# A nanobody on the helical face of a hemerythrin-domain protein

The surface this nanobody covered was a helical face of a hemerythrin HHE cation binding domain protein from Myxococcota, where hydrophobic side chains lay among charged and polar ones. Every structure and every effect on binding described here came from computation, with nothing measured at the bench.

Target sequence: MDTIYDALKQDHRELEELMTKLVETEGDSEERAKLFEDFSELLEKHSHAEERAFYSKVLARPETRGKTAHGVKEHCEAAELLDELKETERSSPGWLHKMKKLREDVKHHIDEEENELFPKAKTVLSAEQAQQIGNSFKKEKRVEDAG

Starting nanobody (VHH): DVQLVESGGGLVQAGGSLRVSCAASGRLSKRFIMGWFRQAPGKEREFVAAISWGGGSTYYADSVKGRFTISRDSAKNTVYLQMNSLKPEDTAVYYCAAGGLSFAEYFSSEFFYVYWGQGTQVTVSS

Predicted complex (target, then binder):
Amino acid sequence: MDTIYDALKQDHRELEELMTKLVETEGDSEERAKLFEDFSELLEKHSHAEERAFYSKVLARPETRGKTAHGVKEHCEAAELLDELKETERSSPGWLHKMKKLREDVKHHIDEEENELFPKAKTVLSAEQAQQIGNSFKKEKRVEDAG
Amino acid sequence: DVQLVESGGGLVQAGGSLRVSCAASGRLSKRFIMGWFRQAPGKEREFVAAISWGGGSTYYADSVKGRFTISRDSAKNTVYLQMNSLKPEDTAVYYCAAGGLSFAEYFSSEFFYVYWGQGTQVTVSS
Repeated sequence: MDTIYDALKQDHRELEELMTKLVETEGDSEERAKLFEDFSELLEKHSHAEERAFYSKVLARPETRGKTAHGVKEHCEAAELLDELKETERSSPGWLHKMKKLREDVKHHIDEEENELFPKAKTVLSAEQAQQIGNSFKKEKRVEDAG
Repeated sequence: DVQLVESGGGLVQAGGSLRVSCAASGRLSKRFIMGWFRQAPGKEREFVAAISWGGGSTYYADSVKGRFTISRDSAKNTVYLQMNSLKPEDTAVYYCAAGGLSFAEYFSSEFFYVYWGQGTQVTVSS
């Protein structure tokens, strides 16, 4: 049984791999288009499911509220940059620059979660609660696009 | 980034009506919830009303239910707050805010709102 921390870390590794491959693509290649579609879908599903299943629980706790609220802001900022990328021609010189900026922002967000938020969350959530939230997170990912 | 600009504030007599607007620059995702908060001098900022951008679901603080109406015009990228039957207690700076829809059940908490306007003053005289 995976905890919420295990489930989130798994997605984080996939996101990092996709971003690394993406910034190494050239022009408006079919490879870039496919990788960007996969990255976009995963990032959106991950962020929304994380907010609904995990952040909602730890935002209610004073110990984690500050870092959780900061994470929400970072999710919104990443979503805006992702939307800009969707509306920018992939062959344009600015596309890759924006993608590299998004990668930096997402990587910073991931590091802050794993190194700061998760340790704090473990002080206020039991192992059983973390497993229940992990299950809820997986369910939320399956219905994320219903919105 | 999204920038929010409020307008329409002013002086109105008790019992009167006023409509404030919040124009957004940049694209508003269907996953946003838009909110109005207010802050009277010396008091904490408090929730007034919210609307989901995509779905149009609305939420109100108890103190304004039946008197205030939040609405949106997606073509103009604008959120409105129609304030009727105004009371001196409604005097405040009114702030427009935007945040993630994932937290719609937490609509009254300012922590879930990422983008904020500069505010517009509403003054209700007795």

Numbering runs sequentially along each chain and follows no antibody scheme. Each design was made from the best one so far, which I call the baseline.

## CDR3 against the helices

At the start, the interface belonged to the binder's CDR3. Its S102 hydrogen-bonded to target E51 and rested against E51 and R52, while F103 lay against target E51, Y55 and V72. Further along the loop, Y106, F111, F112 and V114 met target S56, R65, L59 and V72, respectively.

The F112A+V114D design was predicted to bind far less tightly than the baseline. Binder F112 had covered target L59, and V114 had covered target V72, but the variant could not be placed reliably on the target. Shrinking one hydrophobic contact and putting a charge into the other could each have been costly.

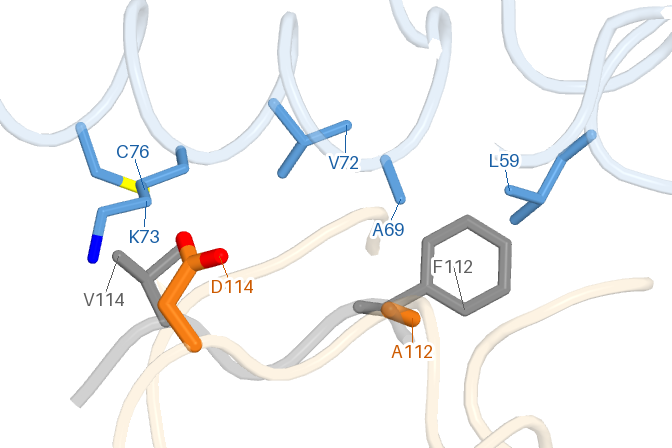
F112A+V114D near target L59, V72 and K73, with old side chains in gray, new ones in orange and target residues in blue. In every panel, a dashed line is a polar contact in that particular model; the description keeps to bonds found in a majority of the models.

With F111K+F112I, the binder was expected to grip more loosely than the baseline. The two rings had leaned on target R65 and L59, and no trustworthy binding position emerged without them. Lysine beside arginine might have been repelled, or the branched isoleucine might have fitted L59 poorly.

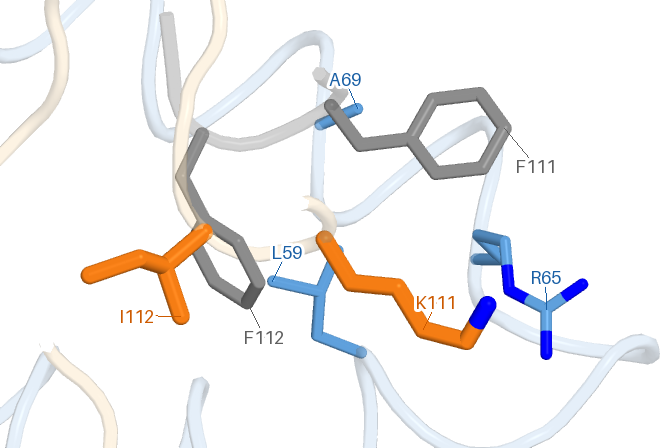
F111K+F112I beside target L59, R65 and A69.

The S102D+F111V swaps seemed to do nothing to predicted binding, so the baseline stayed. Binder D102 lost the hydrogen bond to target E51 and only grazed R52, while V111 left target R65 and brushed A69. Binder V114 also came off target V72. New contacts may have compensated: binder Y106 reached target L59, F112 reached V72, and Y115 hydrogen-bonded to E80.

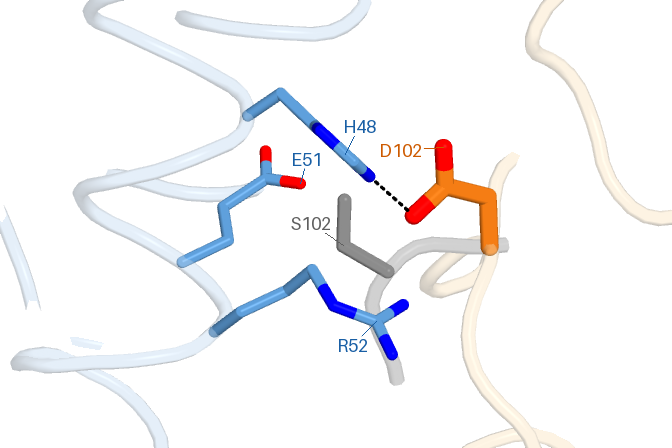
S102D with target H48, E51 and R52.

The G100E+F103Y design was predicted to bind much more weakly than the baseline, and it had no dependable pose. Binder G100 had made no steady contact, whereas F103 had sat against target E51, Y55 and V72. An added acid near target E51 or a hydroxyl on a partly hydrophobic patch could have been responsible, but the effects could not be separated.

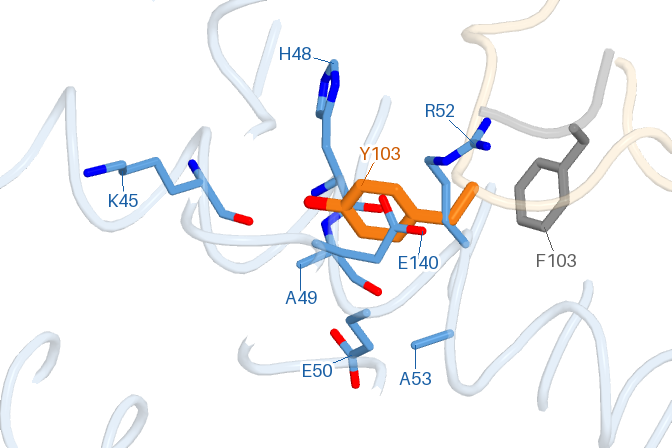
F103Y, with the variant laid onto the earlier design's pose, near target H48, A49, R52 and A53.

## CDR1 and CDR3 at the polar margins

Once R31K+S102E was made, the modelled grip was looser than the baseline's. In CDR1, R31 had skimmed target E44 and H48, and K31 only skimmed E44 and D83. Binder E102 lost the serine's contacts, although F103 gained one with target H48. A long acidic side chain near target E51 was a plausible liability, but aspartate had been tolerated there, and the CDR1 swap could have contributed.

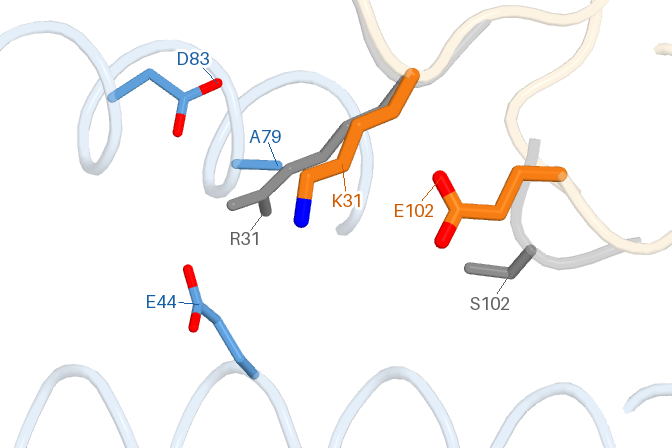
R31K+S102E, with the old binder laid onto the new pose, near target E44, A79 and D83.

The R27Y+F32V swaps appeared neutral for computed binding and were not kept. Binder R27 had hardly reached target E80, whereas Y27 lay across A79, E80 and D83 and hydrogen-bonded to D83. Binder position 32 had no steady contact either way. The contacts did not explain why this richer CDR1 interface brought no gain.

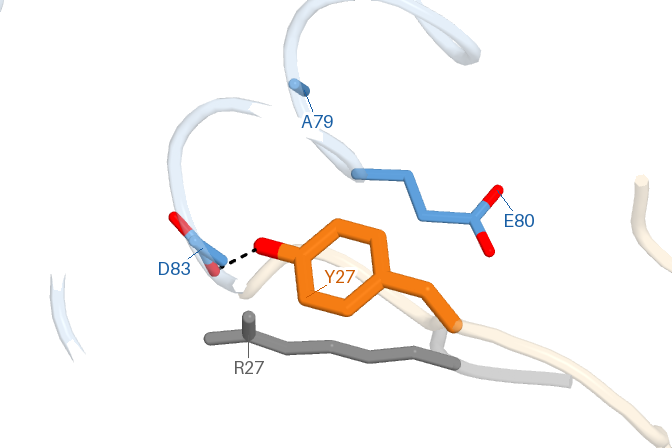
R27Y, with the old binder laid onto the new pose, beside target A79, E80 and D83.

The F111L+Y115E design was expected to bind about as well as the baseline, which stayed in place. Binder L111 rested on target A60, and both it and Y113 formed backbone hydrogen bonds with target R65. Binder Y115 had just brushed target C76, while E115 formed a salt bridge with K73. Exposed polar contacts compete with water, which may be why these added so little.

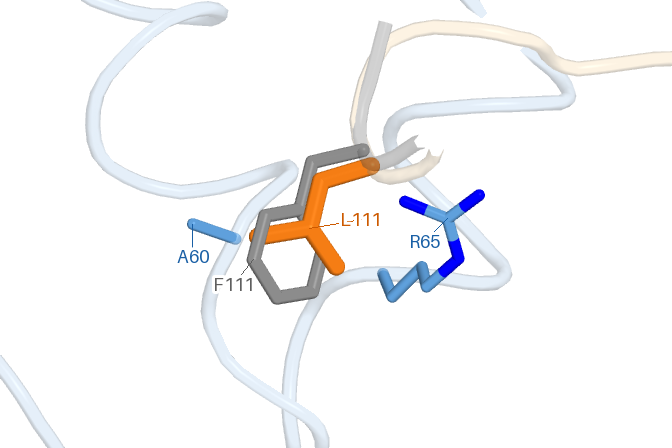
F111L, with the old binder laid onto the new pose, next to target A60 and R65.

With S102A+Y106N, the binder was predicted to hold on about as tightly as the baseline, and neither swap was carried forward. Binder A102 gave up the contacts with target E51 and R52, and N106 kept only a glancing touch on target S56. Apparently neither the serine hydroxyl nor the tyrosine ring was essential in this background.

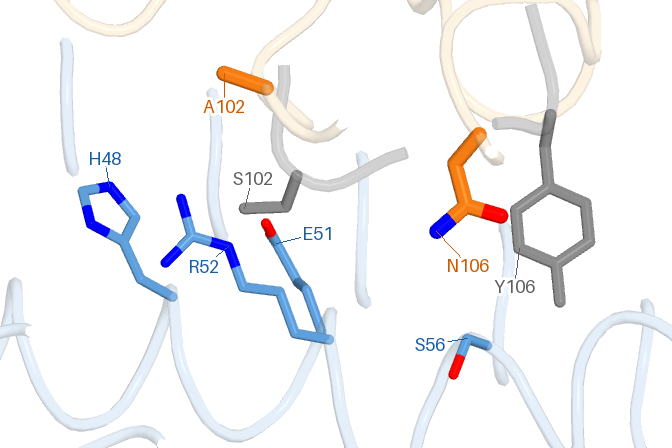
S102A+Y106N with target H48, E51, R52 and S56.

## CDR3 around target E51, L59 and V72

The S102Q+V114D swaps seemed to hurt predicted binding badly. The old residues had met target E51, R52 and V72, but the variant's placement was too uncertain to assign new contacts. Both designs containing V114D had now fallen far behind. That suggested a charge was unwelcome against target V72, though the swap was never tested alone.

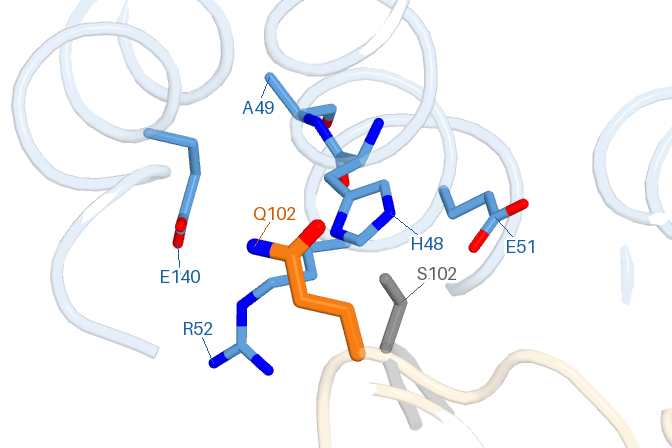
S102Q, with the variant laid onto the earlier design's pose, near target H48, E51 and R52.

The G100S+E105D design was predicted to bind far more tightly than the baseline and replaced it. Neither old residue had made a steady contact. Now binder S100 hydrogen-bonded to target E51, and D105 lightly touched R52. Over in CDR1, R31 gained salt bridges with target E44 and D83 and settled against A79. A small hydroxyl suits a carboxylate partner, and replacing glycine may also have steadied the loop, but the credit belonged to the pair.

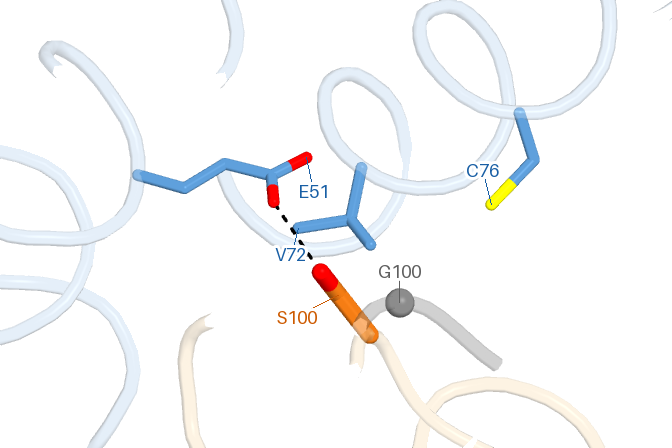
G100S with target E51, V72 and C76.

Once F103R+F112L was made, the expected grip was far looser than the new baseline's. In that baseline, binder F103 had spread over target E51, Y55, S56, L59 and V72, and F112 over S56, L59 and A60. R103 instead sat against the like-charged target R52, and L112 had no steady partner.

The pose shifted, bringing binder S29 and K30 onto target E80 and moving binder D1 away from the like-charged E77. It also broke binder R31's salt bridge to target E44 and S102's hydrogen bond to H48. Lost hydrophobic cover and the new repulsion probably outweighed the gains.

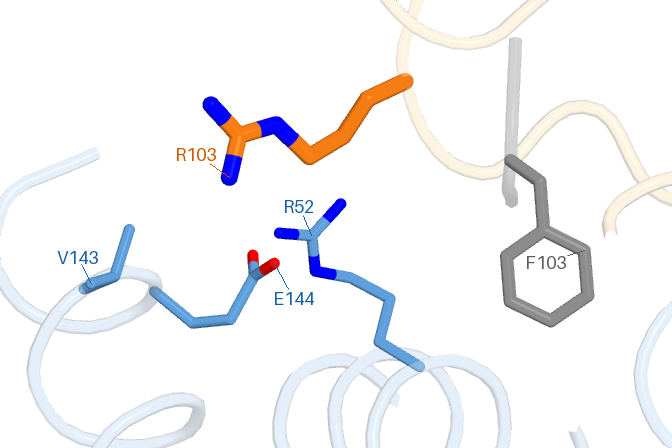
F103R, with the old binder laid onto the new pose, near target R52, V143 and E144.

The L101A+F111H swaps seemed to help predicted binding, and this design became the baseline, with G100S+E105D retained. Binder position 101 made no steady contact before or after. F111 had touched target A60 and R65, while H111 kept only R65. Trimming poorly buried hydrophobic surface might have helped, but the contacts offered no clear explanation.

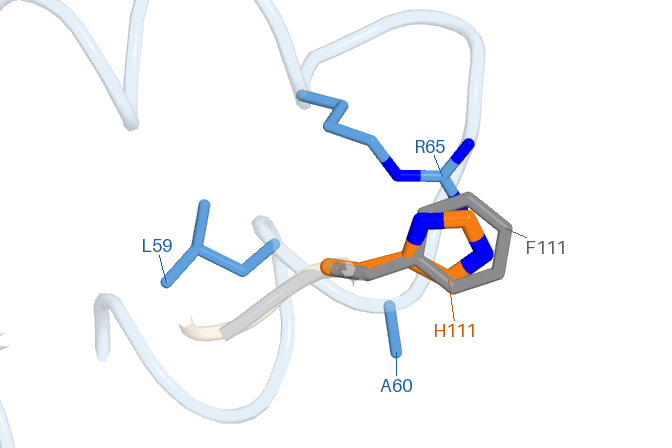
F111H beside target L59, A60 and R65.

The S100N+S102N design was computed to bind less tightly than that baseline. Binder N100 still hydrogen-bonded to target E51, and N102 to H48 and E51, as the serines had. However, the backbone hydrogen bond between position 102 and target R52 gave way to simple packing. The larger amides may have fitted less comfortably despite keeping the same partners.

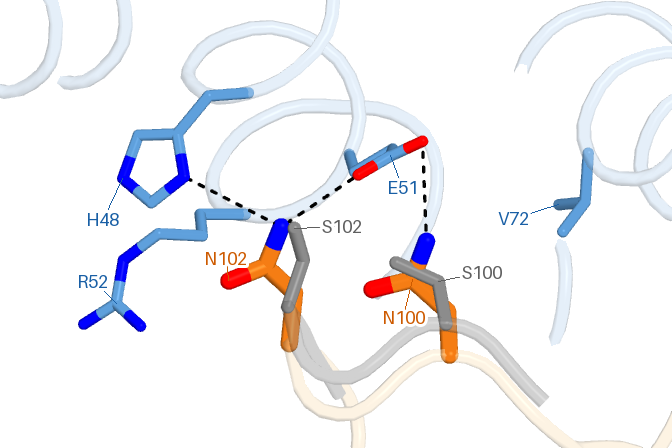
S100N+S102N with target H48, E51, R52 and V72.

## The target helix from K73 to D83

With K30S+F32Y, the binder was expected to grip about as tightly as the baseline, so these CDR1 swaps were left out. Binder position 30 had no steady contact as either residue, and Y32 leaned on target C76 just as F32 now did. The ring apparently did the same job with or without a hydroxyl.

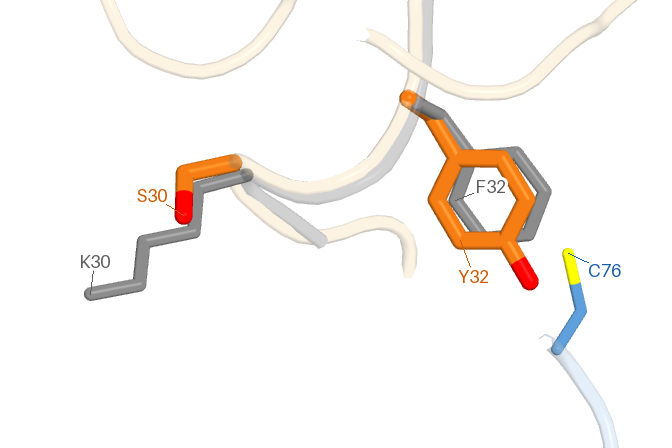
K30S+F32Y shown with target C76.

The S100Y+Y115T swaps appeared to do serious harm to modelled binding. Binder Y100 lay against target V72 and C76, without the serine's hydrogen bond to E51, and T115 lost the contact that Y115 had made with target K73. The pose shifted, and binder V114 lost its packing on V72 and K73 along with its backbone hydrogen bond to K73. The bulky new ring may have displaced it, though shortening position 115 could also have loosened that end of the loop.

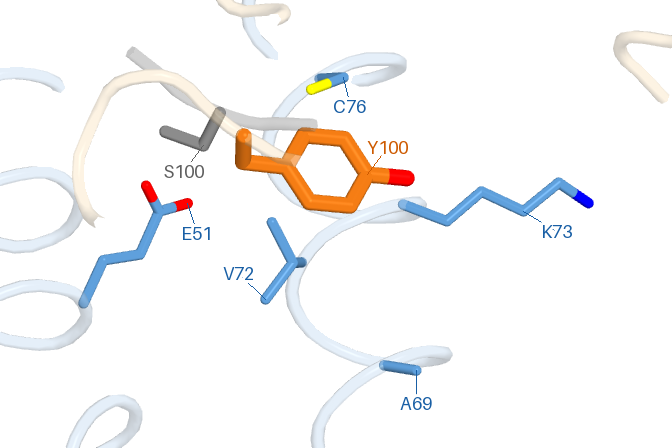
S100Y among target E51, V72, K73 and C76.

The S100Y+Y106F design was predicted to bind far less tightly than the baseline, and it adopted a different pose. Binder Y100 met target K73 and C76 in place of E51. F106 spread across target Y55, S56, L59 and V72, where Y106 had touched only S56. With both S100Y designs moving and faring badly, bulk at position 100 was the likeliest culprit, although neither isolated it.

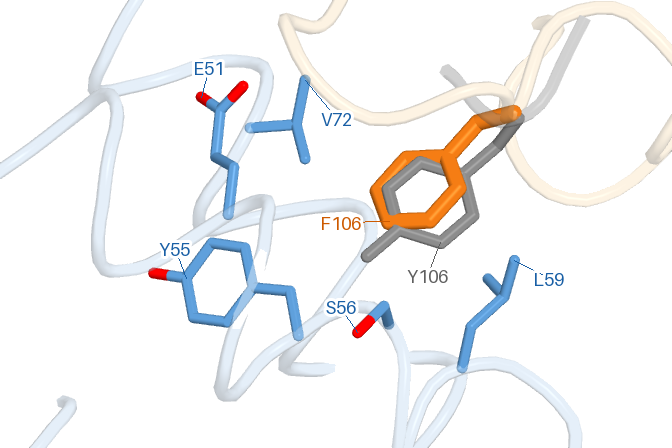
Y106F, with the old binder laid onto the new pose, near target Y55, S56, L59 and V72.

Once R31I+Y115W was made, the predicted grip was much looser than the baseline's, and no credible pose remained. Binder R31 had rested on target A79 and formed a salt bridge with D83, while Y115 had lain along target K73. Isoleucine could not supply that charge, and tryptophan may have been too large for its site. Either could have explained the loss.

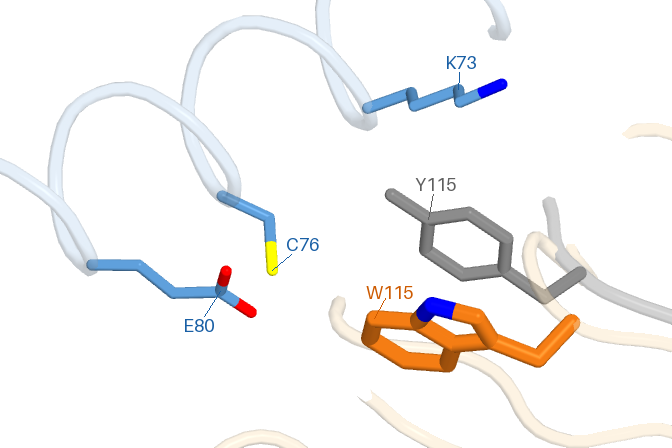
Y115W beside target K73, C76 and E80.

## The interface as a whole

The best design carried G100S+L101A+E105D+F111H. It was predicted to bind far better than the starting nanobody, and its interface was modelled with confidence.

Final sequence: DVQLVESGGGLVQAGGSLRVSCAASGRLSKRFIMGWFRQAPGKEREFVAAISWGGGSTYYADSVKGRFTISRDSAKNTVYLQMNSLKPEDTAVYYCAAGSASFADYFSSEHFYVYWGQGTQVTVSS

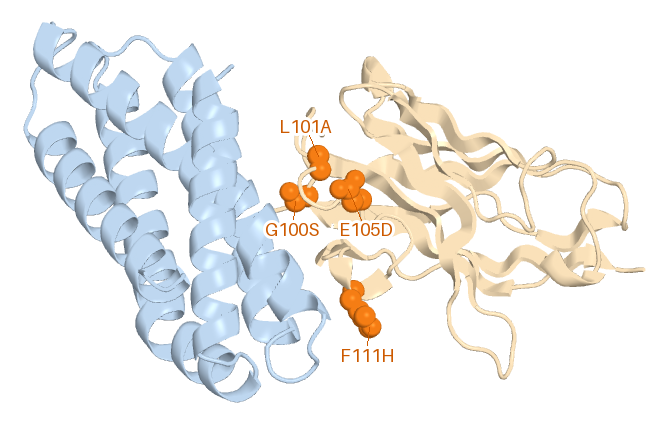
The whole final complex, with the target in pale blue, the binder in pale orange and the side chains that differ from the start as orange spheres.

The predictions favored a hydrophobic CDR3 core, with binder F103 over target Y55, L59 and V72, F112 on S56 and L59, and V114 on A69, V72 and K73. Beside it, they favored small hydrogen-bond donors facing target E51, namely S100 and S102, although position 102 accepted alanine or aspartate in the starting background. In CDR1, the best design offered a positive side chain, R31, to target D83.

The margins were more forgiving, with binder positions 27, 30, 32, 106, 111 and 115 each accepting a replacement in some design. What the predictions disfavored was charge at binder 103 or 114, a bulky or acidic residue at 100, and loss of the ring at 112 or the arginine at 31. Because the swaps always came in pairs, each of these single-position preferences remained an inference.